# Antibody Fv mutants against the protein-export protein SecB

The target is the protein-export protein SecB from a Rhodospirillaceae bacterium.

Target sequence: MSDTTTDTGADAGESAVPTGPTIGFAQQYVKDFSFESPQSPKIFMSQMAQPDVNVDFNVAAEPVENNIHEVILNIEIKATLNDETMFIAELSYAGLVQVTNAVDDVLKQILMIEAPRHLFPFARAIVAEAIRDGGFPPLLLNPIDFQGYYRQTQQNG

Starting antibody Fv (H: heavy chain, L: light chain, each numbered sequentially): VH: EVQLQQSGPELVKPGASVKISCKASGYDFTSYYMNWVKQSHGKSLEWIGDIDPGVIFISYNQKFKARATLTVDKSSSTAYMELRSLTSEDSAVYYCVKAPKRKDRSYESTVWGTGTTVTVSS VL: DIVMTQSPASLAVSLGQRATISCRASKSLLYDGNNFLHWYQQKPGQPPKLLIYLASNLVSGVPVRFSGSGSGTDFTLNIHPVEEEDVATYYCQHDLMSPHTFGSGTKLEIK

Here is the predicted structure of the unmutated complex.
């Protein structure tokens, strides 16, 4: 991370490279969360087949104050069995991210790729615990390719 | 043909707010940045901020951050800029600007809106 | 903030001669092999029109008598030969980092 950012904006002199971009997390928090299991309790009275699980996500970043952004990782998980919803979990998990000394391109990549990558393990743990507490086998989300997602949104422009 | 059609002129009182619209057509709205730029009285141009409607990434000039809000409505391909707590110094022409995400020949696709004149009456 | 200093503030040039406009940035605009410096032309009652992007690249349709040069912190816009239609205000602008900033402009007039 830092090597890329130090190389990008430096007007190099013979002295040490000026302080490159720094990244800090100040706070992390659940911004919004819901869990629903509309087929309970009847779903527990029969043998359950393996559900179809659909995972959707997005990332947003909004400036809060100088050098600090709120990065929000939104995750929706919907499990269906025989076209009926077994459970749905919706999580907005956020972090305050401080970034200094970054050109626009570097700042955006940090906030849209690196920050959600840092938030993801916590978000997936929250969702897994909620699914388990809902009476279902815990679902541990596979890692998300935030870089691929970001690149896809930037292809045309 | 790419077009950025801005809302009409605004005459407002000091302390009020204004919300300027910029309706985009002729291109994929989510594939480009939308910038907002102020020009007062033939003076130099001031960048207010930009928004990436594809991933909802927003940047502000610190000078305007406390009073400006950039939003988009993807379903109507429309960008908005709201400026609050207006003073006479906010009397200006405001432009929306379609800007490339790729830092290459794509700069040639830059398009400026028609401009919205805001007059803050004393 | 990166301060963009243009000089001169105004310039009067005879038809057919060379106009030279300078732009200095308070920090290097060079990143990943590109200088994030752009030149705009603005005629009264019109929005600015992009002439040159990334310091030296001429936008398609802009006359070849316009050229841009420079790197890092010092940049130049040249107009040669100057024609009557070139009467306008010219701005440099960077988009390297937030905030993007513009120079204060250079008015070009014909003697």
């Amino acid at each position: 991370m830092s090597d890329t950012t130090t190389d990008t904006g430096a007007d190099a002199g013979e002295s040490a490279v000026p302080t490159g971009p720094t990244i800090g997390f100040a706070q992390q928090y659940v911004k919004d969360f819901s869990f629903e299991s509309p087929q309970s309790p009847k779903i527990f009275m029969s043998q359950m087949a393996q559900p179809d699980v659909n995972v959707d996500f997005n990332v947003a970043a909004e400036p809060v104050e100088n050098n600090i952004h709120e990065v929000i990782l939104n995750i929706e998980i919907k499990a269906t069995l025989n076209d009926e919803t077994m459970f749905i979990a919706e999580l907005s998990y956020a972090g305050l991210v401080q970034v200094t000394n970054a050109v626009d391109d570097v700042l955006k990549q940090i906030l849209m790729i690196e920050a959600p990558r840092h938030l993801f393990p916590f978000a997936r743990a929250i969702v897994a615990e909620a699914i388990r507490d809902g009476g279902f086998p815990p679902l541990l989300l596979n890692p998300i390719d935030f870089q691929g997602y970001y690149r896809q949104t930037q292809q045309n422009g | 043909e790419v077009q950025l059609q801005q809302s009409g002129p605004e005459l407002v009182k000091p302390g009020a707010s204004v919300k300027i619209s910029c309706k985009a057509s002729g291109y994929d709205f989510t594939s480009y940045y939308m910038n907002w730029v102020k020009q007062s009285h033939g003076k130099s141009l001031e960048w207010i901020g930009d928004i990436d409607p594809g991933v909802i990434f927003i940047s502000y000039n610190q000078k305007f951050k406390a009073r400006a809000t950039l939003t988009v409505d993807k379903s109507s391909s429309t960008a908005y800029m709201e400026l609050r707590s207006l003073t006479s110094e906010d009397s200006a022409v405001y432009y929306c600007v379609k800007a490339p995400k790729r830092k290459d020949r794509s700069y040639e696709s830059t398009v400026w809106g028609t401009g919205t004149t805001v007059t803050v009456s004393s | 903030d990166i301060v963009m200093t243009q000089s001169p503030a105004s310039l009067a040039v005879s038809l057919g001669q060379r106009a030279t406009i300078s732009c200095r940035a308070s920090k290097s605009l060079l990143y990943d092999g590109n200088n994030f410096l752009h030149w705009y032309q603005q005629k009264p009652g019109q929005p600015p029109k992009l002439l040159i992007y990334l310091a030296s690249n001429l936008v398609s349709g802009v006359p070849v008598r316009f050229s841009g040069s420079g790197s890092g912190t010092d940049f130049t816009l040249n107009i040669h030969p100057v024609e009557e239609e070139d009467v306008a205000t010219y701005y440099c602008q960077h988009d390297l980092m937030s905030p993007h900033t513009f120079g204060s402009g250079t008015k070009l007039e014909i003697k």

The structures here are predicted, and every verdict comes from scoring those modelled interfaces; nothing was measured.

## 1. L:Y31F

The first mutation was in CDR-L1 of the starting design, which served as the running best. L:Y31 lay against target V103 and V106. By the score, the mutant was about level with the running best, which stayed as it was. L:F31 rested on the same two valines. The lost hydroxyl had made no hydrogen bond to the target here, which probably explains the small effect.

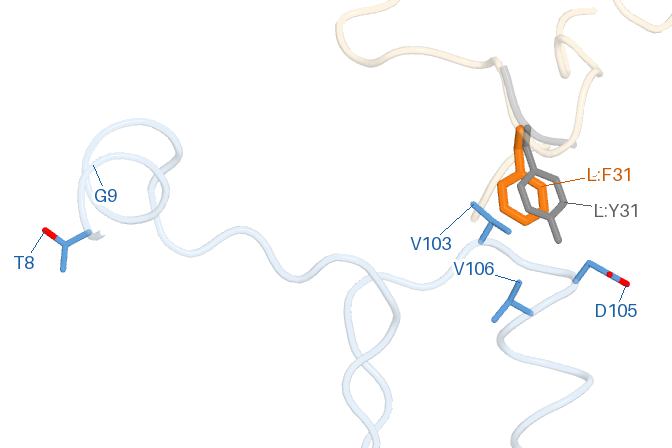
Close-up of L:Y31F, with the old side chain gray, the new one orange and target residues T8, G9, V103, D105 and V106 blue. Here and below, any dashes link polar atoms that lie close in one sampled model; the text follows the consensus of the predictions, so the two can differ.

## 2. H:Y32W + H:D52V + L:L30G

In CDR-H1, H:Y32 sat against target G157. In CDR-H2, H:D52 formed a salt bridge with target K108. L:L30, in CDR-L1, had no lasting contact with the target. This mutant was predicted to impair binding severely, and the running best was kept. The model gave no reliable placement of the antibody, so no new contacts can be read. Valine cannot replace an acid's charge pairing with K108, a likely part of the problem, though the three mutations were not separated.

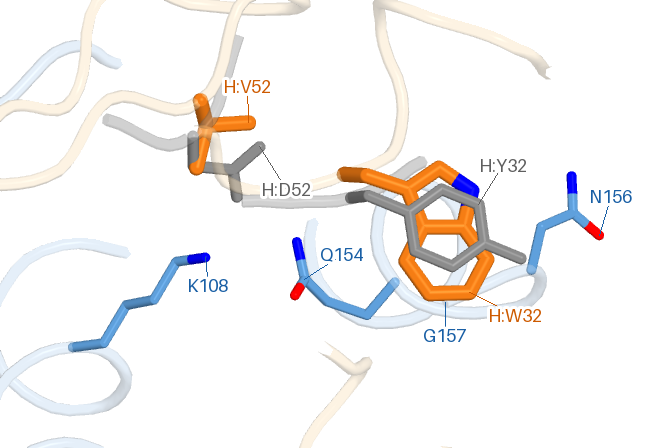
Close-up of H:D52V and H:Y32W, laid onto the earlier design's pose, with target K108, Q154, N156 and G157.

## 3. H:V55I

H:V55, in CDR-H2, nestled against target M112 and T153. Swapping in isoleucine left predicted binding essentially unchanged, so the running best stood. H:I55 kept both contacts and added target Y149 and Y150. The slightly larger side chain apparently fitted, but its extra reach brought no predicted gain.

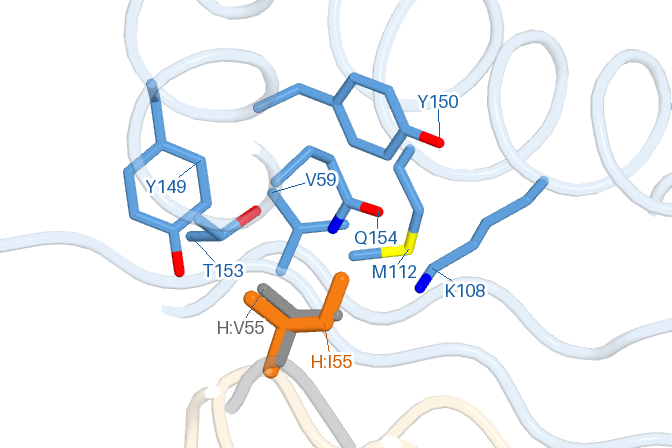
Close-up of H:V55I, with target V59, K108, M112, Y149, Y150, T153 and Q154.

## 4. L:H100S

L:H100, in CDR-L3, hydrogen-bonded to target D104. The mutant was far inferior by the score and was not carried forward. L:S100 made no lasting contact with the target. Serine is polar too, but much smaller than histidine, and was probably too short to keep the bond to D104.

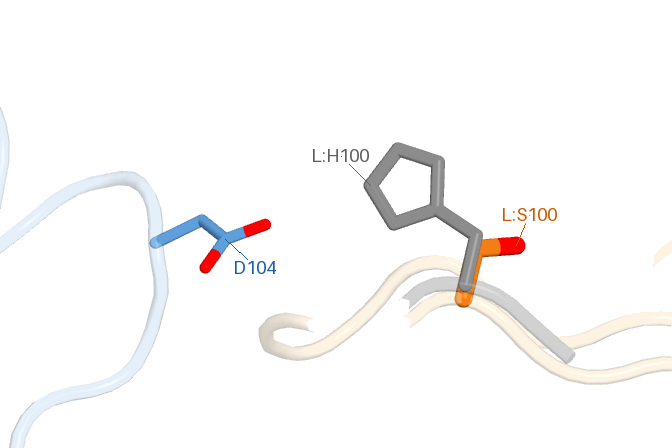
Close-up of L:H100S, with target D104.

## 5. H:S31E + H:Y33F + H:D52E

H:S31 and H:Y33 are in CDR-H1. The first rested against target N156; the second lay on target K108 and hydrogen-bonded to it. H:D52, in CDR-H2, held its salt bridge with K108. Together the mutations were expected to hurt, and the running best remained. H:E31 still met N156, H:E52 still paired with K108, and H:F33 still lay on K108 but without the hydrogen bond. Nearby, H:F57 lost target M112. These contacts do not show which mutation did the harm.

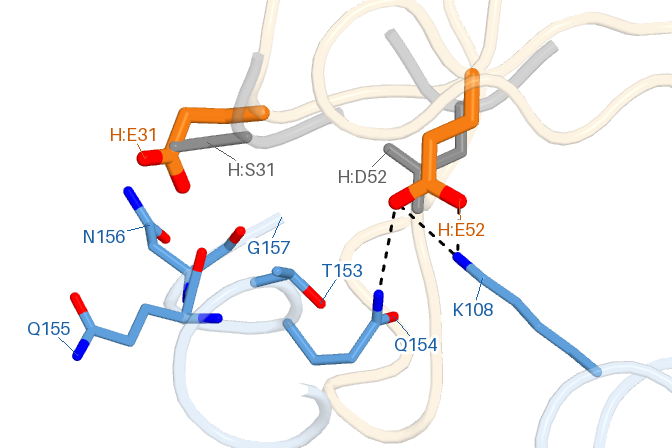
Close-up of H:D52E and H:S31E, with target K108, T153, Q154, Q155, N156 and G157.

## 6. H:F57Y + H:I58F + H:S59N

All three positions are in CDR-H2. H:F57 covered target A61, K108, L111 and M112; H:I58 only grazed A61, P63 and H69; H:S59 had no lasting contact. The modelled interface improved, and this mutant became the running best. H:Y57 kept all four of its neighbours. H:F58 settled against target E62 and gained a backbone-to-backbone hydrogen bond with A61, while H:N59 lightly brushed P63 and D104. H:Y32 lost its contact with G157. The larger surface of phenylalanine at 58 may have helped, but the gain belongs to the set.

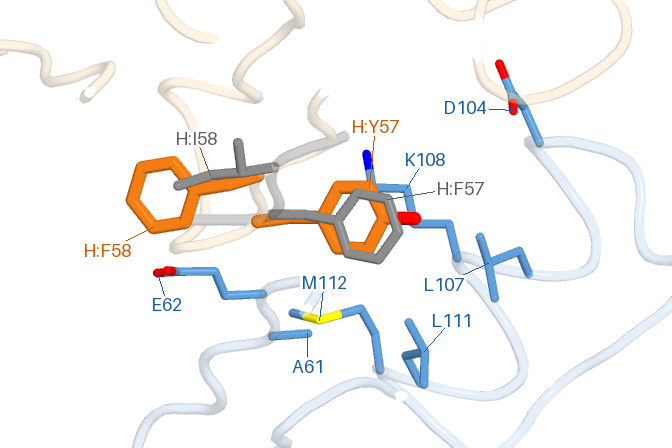
Close-up of H:F57Y and H:I58F, with target A61, E62, D104, L107, K108, L111 and M112.

## 7. H:V55L + H:Y57L + H:R102Y

H:V55 still rested on target M112 and T153, and H:Y57 on A61, K108, L111 and M112. H:R102, in CDR-H3, leaned on N156. The mutant was predicted to bind far worse, leaving the running best in place. No trustworthy pose emerged, so the new contacts are unknown. Leucine at 57 gives up an aromatic ring in a well-buried spot, one plausible cause among the three mutations.

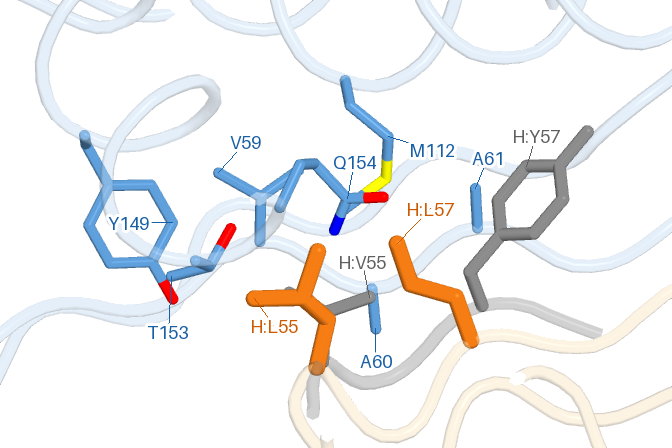
Close-up of H:Y57L and H:V55L, laid onto the earlier design's pose, with target V59, A60, A61, M112, Y149, T153 and Q154.

## 8. H:I56K + H:R102P + H:K103N

H:I56, in CDR-H2, sat on target A60 and shared a backbone-to-backbone hydrogen bond with A61. In CDR-H3, H:R102 touched N156 and H:K103 had no lasting contact. This mutant was superior by the score and became the running best. H:K56 kept both of its predecessor's interactions, H:P102 moved onto target D104 and D105, and H:N103 grazed D105 and Q154. H:Y57 gained a hydrogen bond to the backbone of K108, and L:Y31 one to D105. H:K101 no longer sat close to K108; less repulsion between these two positive charges may have contributed, but no single mutation can be credited.

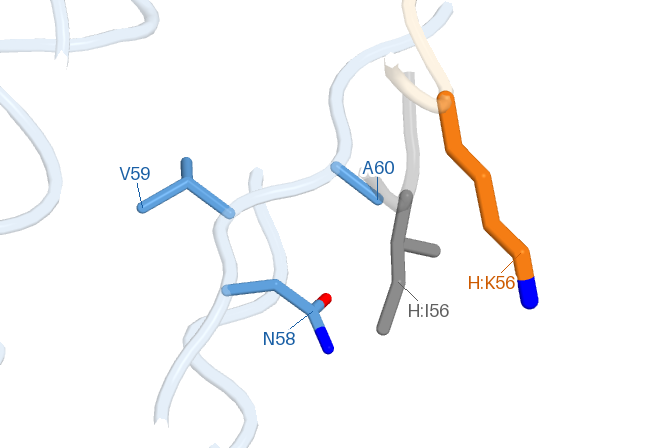
Close-up of H:I56K, with target N58, V59 and A60.

## 9. H:V55A + H:K101I + H:D104N

H:V55 again rested on target M112 and T153. H:K101, in CDR-H3, hydrogen-bonded to the backbone of T153, while H:D104 in the same loop had no lasting contact. The mutations were expected to hurt badly, and the running best was retained. The antibody shifted on the target. H:A55 made only glancing contacts, H:I101 lay against Q154 without the bond to T153, and H:N104 still touched nothing lasting. H:Y57 also lost M112 and its bond to K108. Alanine is smaller than valine, and isoleucine's side chain cannot hydrogen-bond; either loss could have mattered.

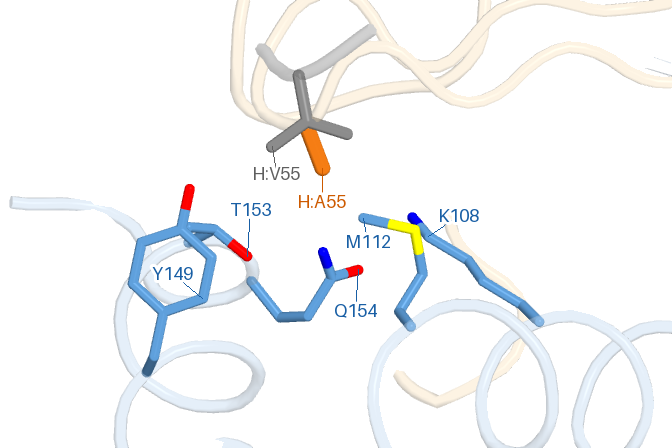
Close-up of H:V55A, with target K108, M112, Y149, T153 and Q154.

## 10. H:N103Y + L:L30V + L:D95T

H:N103 grazed target D105 and Q154, L:L30 had no lasting contact, and L:D95, in CDR-L3, skimmed D104. The combined mutant scored about the same, so nothing was carried forward. All three new residues repeated the old pattern of slight or absent contact. With so little touching the target at these positions, a small effect is unsurprising.

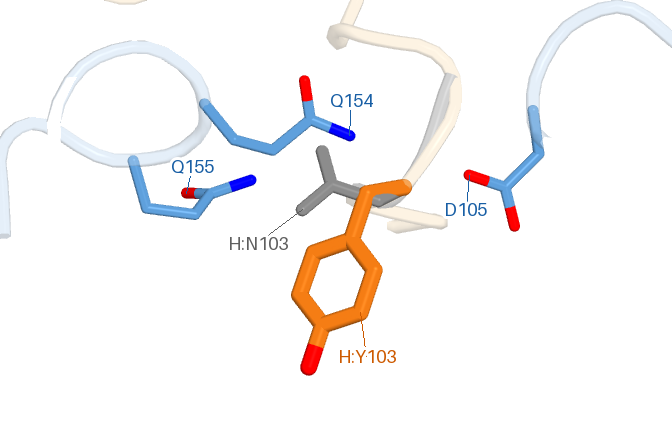
Close-up of H:N103Y, with target D105, Q154 and Q155.

## 11. H:Y33D

H:Y33 lay on target K108 and hydrogen-bonded to it. This single mutation was predicted to improve binding, and the mutant became the running best. H:D33 itself only skimmed K108, but H:Y60 now reached E62, and the backbones of H:P102 and H:N103 hydrogen-bonded to Q154 and D105. L:Y31 lost its bond to D105. A negative charge near the positive K108 is a plausible reason for the gain.

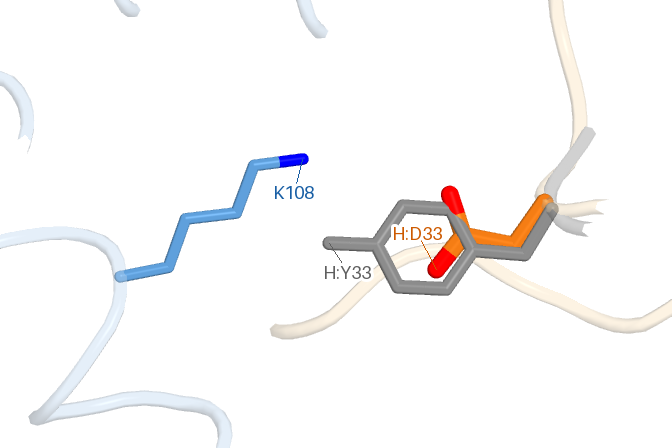
Close-up of H:Y33D, with target K108.

## 12. H:N103K

H:N103 was by now well connected. Its backbone hydrogen-bonded to target D105, and its side chain to the D105 backbone, Q109 and Y150. Even so, the lysine mutant came out about level, and the running best stayed. H:K103 rested on Q154 instead, and H:R105 lost a salt bridge with D105. In return, H:D52 bonded to Q154 and L:Y31 to D105. These new contacts may have offset the losses.

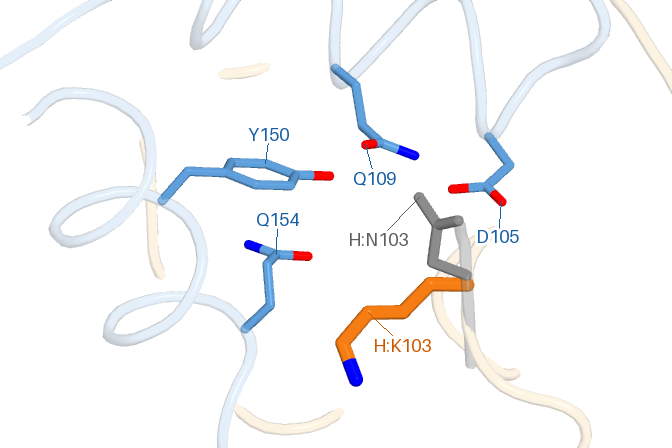
Close-up of H:N103K, with target D105, Q109, Y150 and Q154.

## 13. H:K101H

H:K101 hydrogen-bonded to the backbone of target T153 and lay along Q154. Histidine made the modelled interface deteriorate sharply, and the running best was kept. H:H101 stayed on Q154 and bonded to it, but lost T153. H:D33 gained a salt bridge with K108, which did not rescue the score. Histidine is shorter than lysine, which may be why T153 was lost.

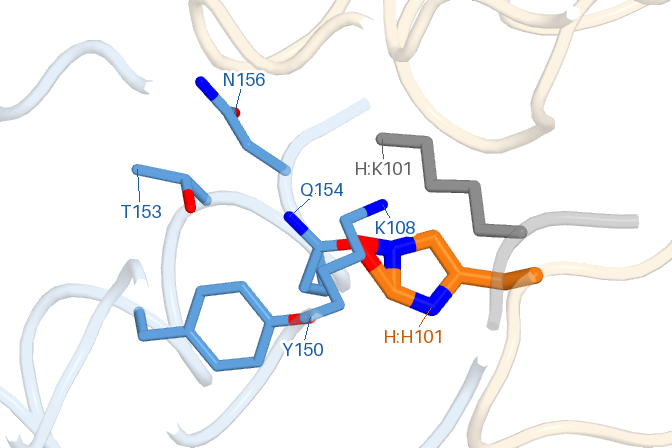
Close-up of H:K101H, with target K108, Y150, T153, Q154 and N156.

## 14. H:G54Y + H:Y57D + H:F58Q

These CDR-H2 positions differed in their roles. H:G54 had no lasting contact, H:Y57 covered target A61, K108, L111 and M112, and H:F58 met E62 and bonded to A61 through its backbone. The mutant was far inferior by the score, so the running best held. Its pose could not be trusted. Aspartate at 57 puts a small charged group where an aromatic ring had covered L111 and M112, a likely but unisolated cause.

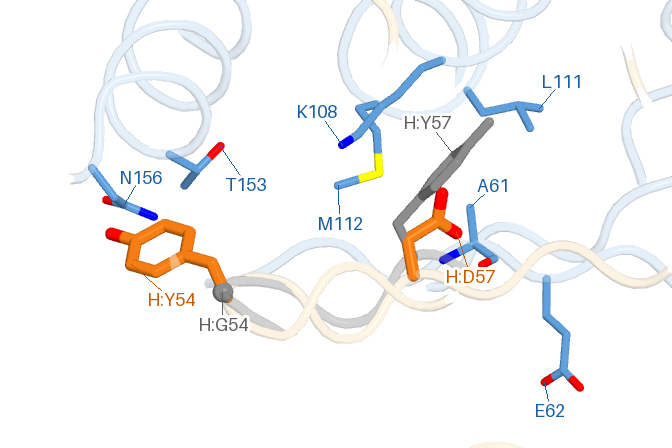
Close-up of H:Y57D and H:G54Y, laid onto the earlier design's pose, with target A61, E62, K108, L111, M112, T153 and N156.

## 15. L:F36Y

L:F36, in CDR-L1, just brushed target D105. Tyrosine made no real difference to the score, and the running best was unchanged. L:Y36 had no lasting contact. Hydrogen bonds from the backbones of H:P102 and H:N103 disappeared, while H:D52 bonded to Q154 and L:Y31 to D105. The original contact was slight, so little was at stake at position 36 itself.

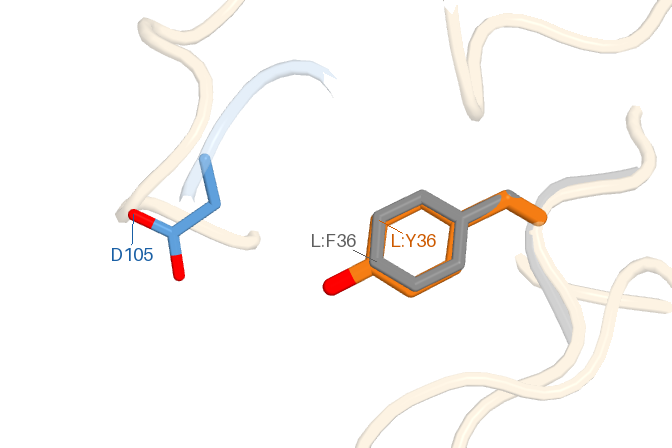
Close-up of L:F36Y, with target D105.

## 16. H:D33M + H:F58Y + L:S98F

H:D33 skimmed target K108, H:F58 rested on E62 and bonded to A61, and L:S98, in CDR-L3, hydrogen-bonded to D104 through its backbone. The mutant was predicted to impair binding severely and was not carried forward. Again the model settled on no dependable pose. Methionine removes the negative charge near K108, and phenylalanine is far bulkier than serine; either may have contributed.

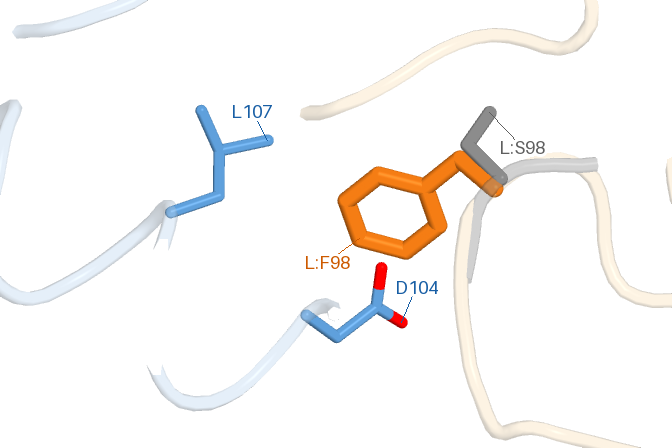
Close-up of L:S98F, laid onto the earlier design's pose, with target D104 and L107.

## Overall best

The best design was the H:Y33D mutant, which also carried H:F57Y, H:I58F, H:S59N, H:I56K, H:R102P and H:K103N. It was far superior to the starting design by the score.

Final sequence: VH: EVQLQQSGPELVKPGASVKISCKASGYDFTSYDMNWVKQSHGKSLEWIGDIDPGVKYFNYNQKFKARATLTVDKSSSTAYMELRSLTSEDSAVYYCVKAPKPNDRSYESTVWGTGTTVTVSS VL: DIVMTQSPASLAVSLGQRATISCRASKSLLYDGNNFLHWYQQKPGQPPKLLIYLASNLVSGVPVRFSGSGSGTDFTLNIHPVEEEDVATYYCQHDLMSPHTFGSGTKLEIK

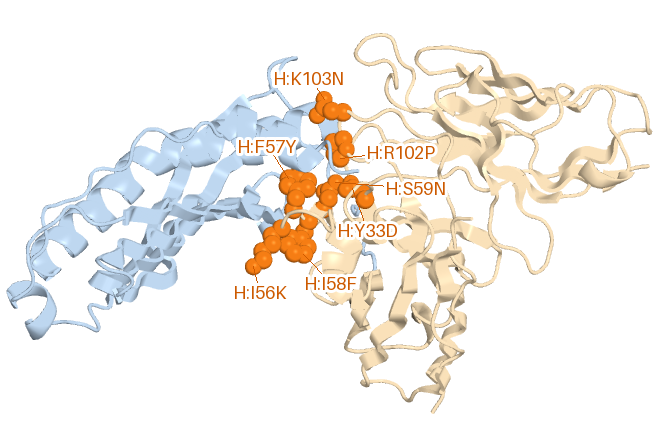
The whole final complex, with the target pale blue, the binder pale orange and the side chains that differ from the start shown as orange spheres.

## What this target wants from a binder

The predictions favor a large aromatic residue at H:57 to cover A61, K108, L111 and M112. Phenylalanine and tyrosine both appeared in well-scored designs, while leucine and aspartate appeared only in failed combinations. Beside it, H:55 suits valine or isoleucine; alanine and leucine fared badly, but never alone. Phenylalanine at H:58 came with an improved set.

Target K108 calls for negative charge nearby. Aspartate at H:33 helped on its own, and H:D52 held a salt bridge throughout the improving designs. Keep lysine at H:101, where histidine alone was costly, and histidine at L:100, where serine lost the bond to D104. L:S98 also reaches D104 through its backbone, so a bulky replacement looks risky, though it was tried only in company.

There is more freedom at L:31, where phenylalanine matched tyrosine, at L:36, and at H:103, where asparagine, lysine and tyrosine scored alike in their respective backgrounds. Above all, avoid shrinking or charging the side chain at H:57, and avoid stripping away the polar partners of K108, T153 and D104.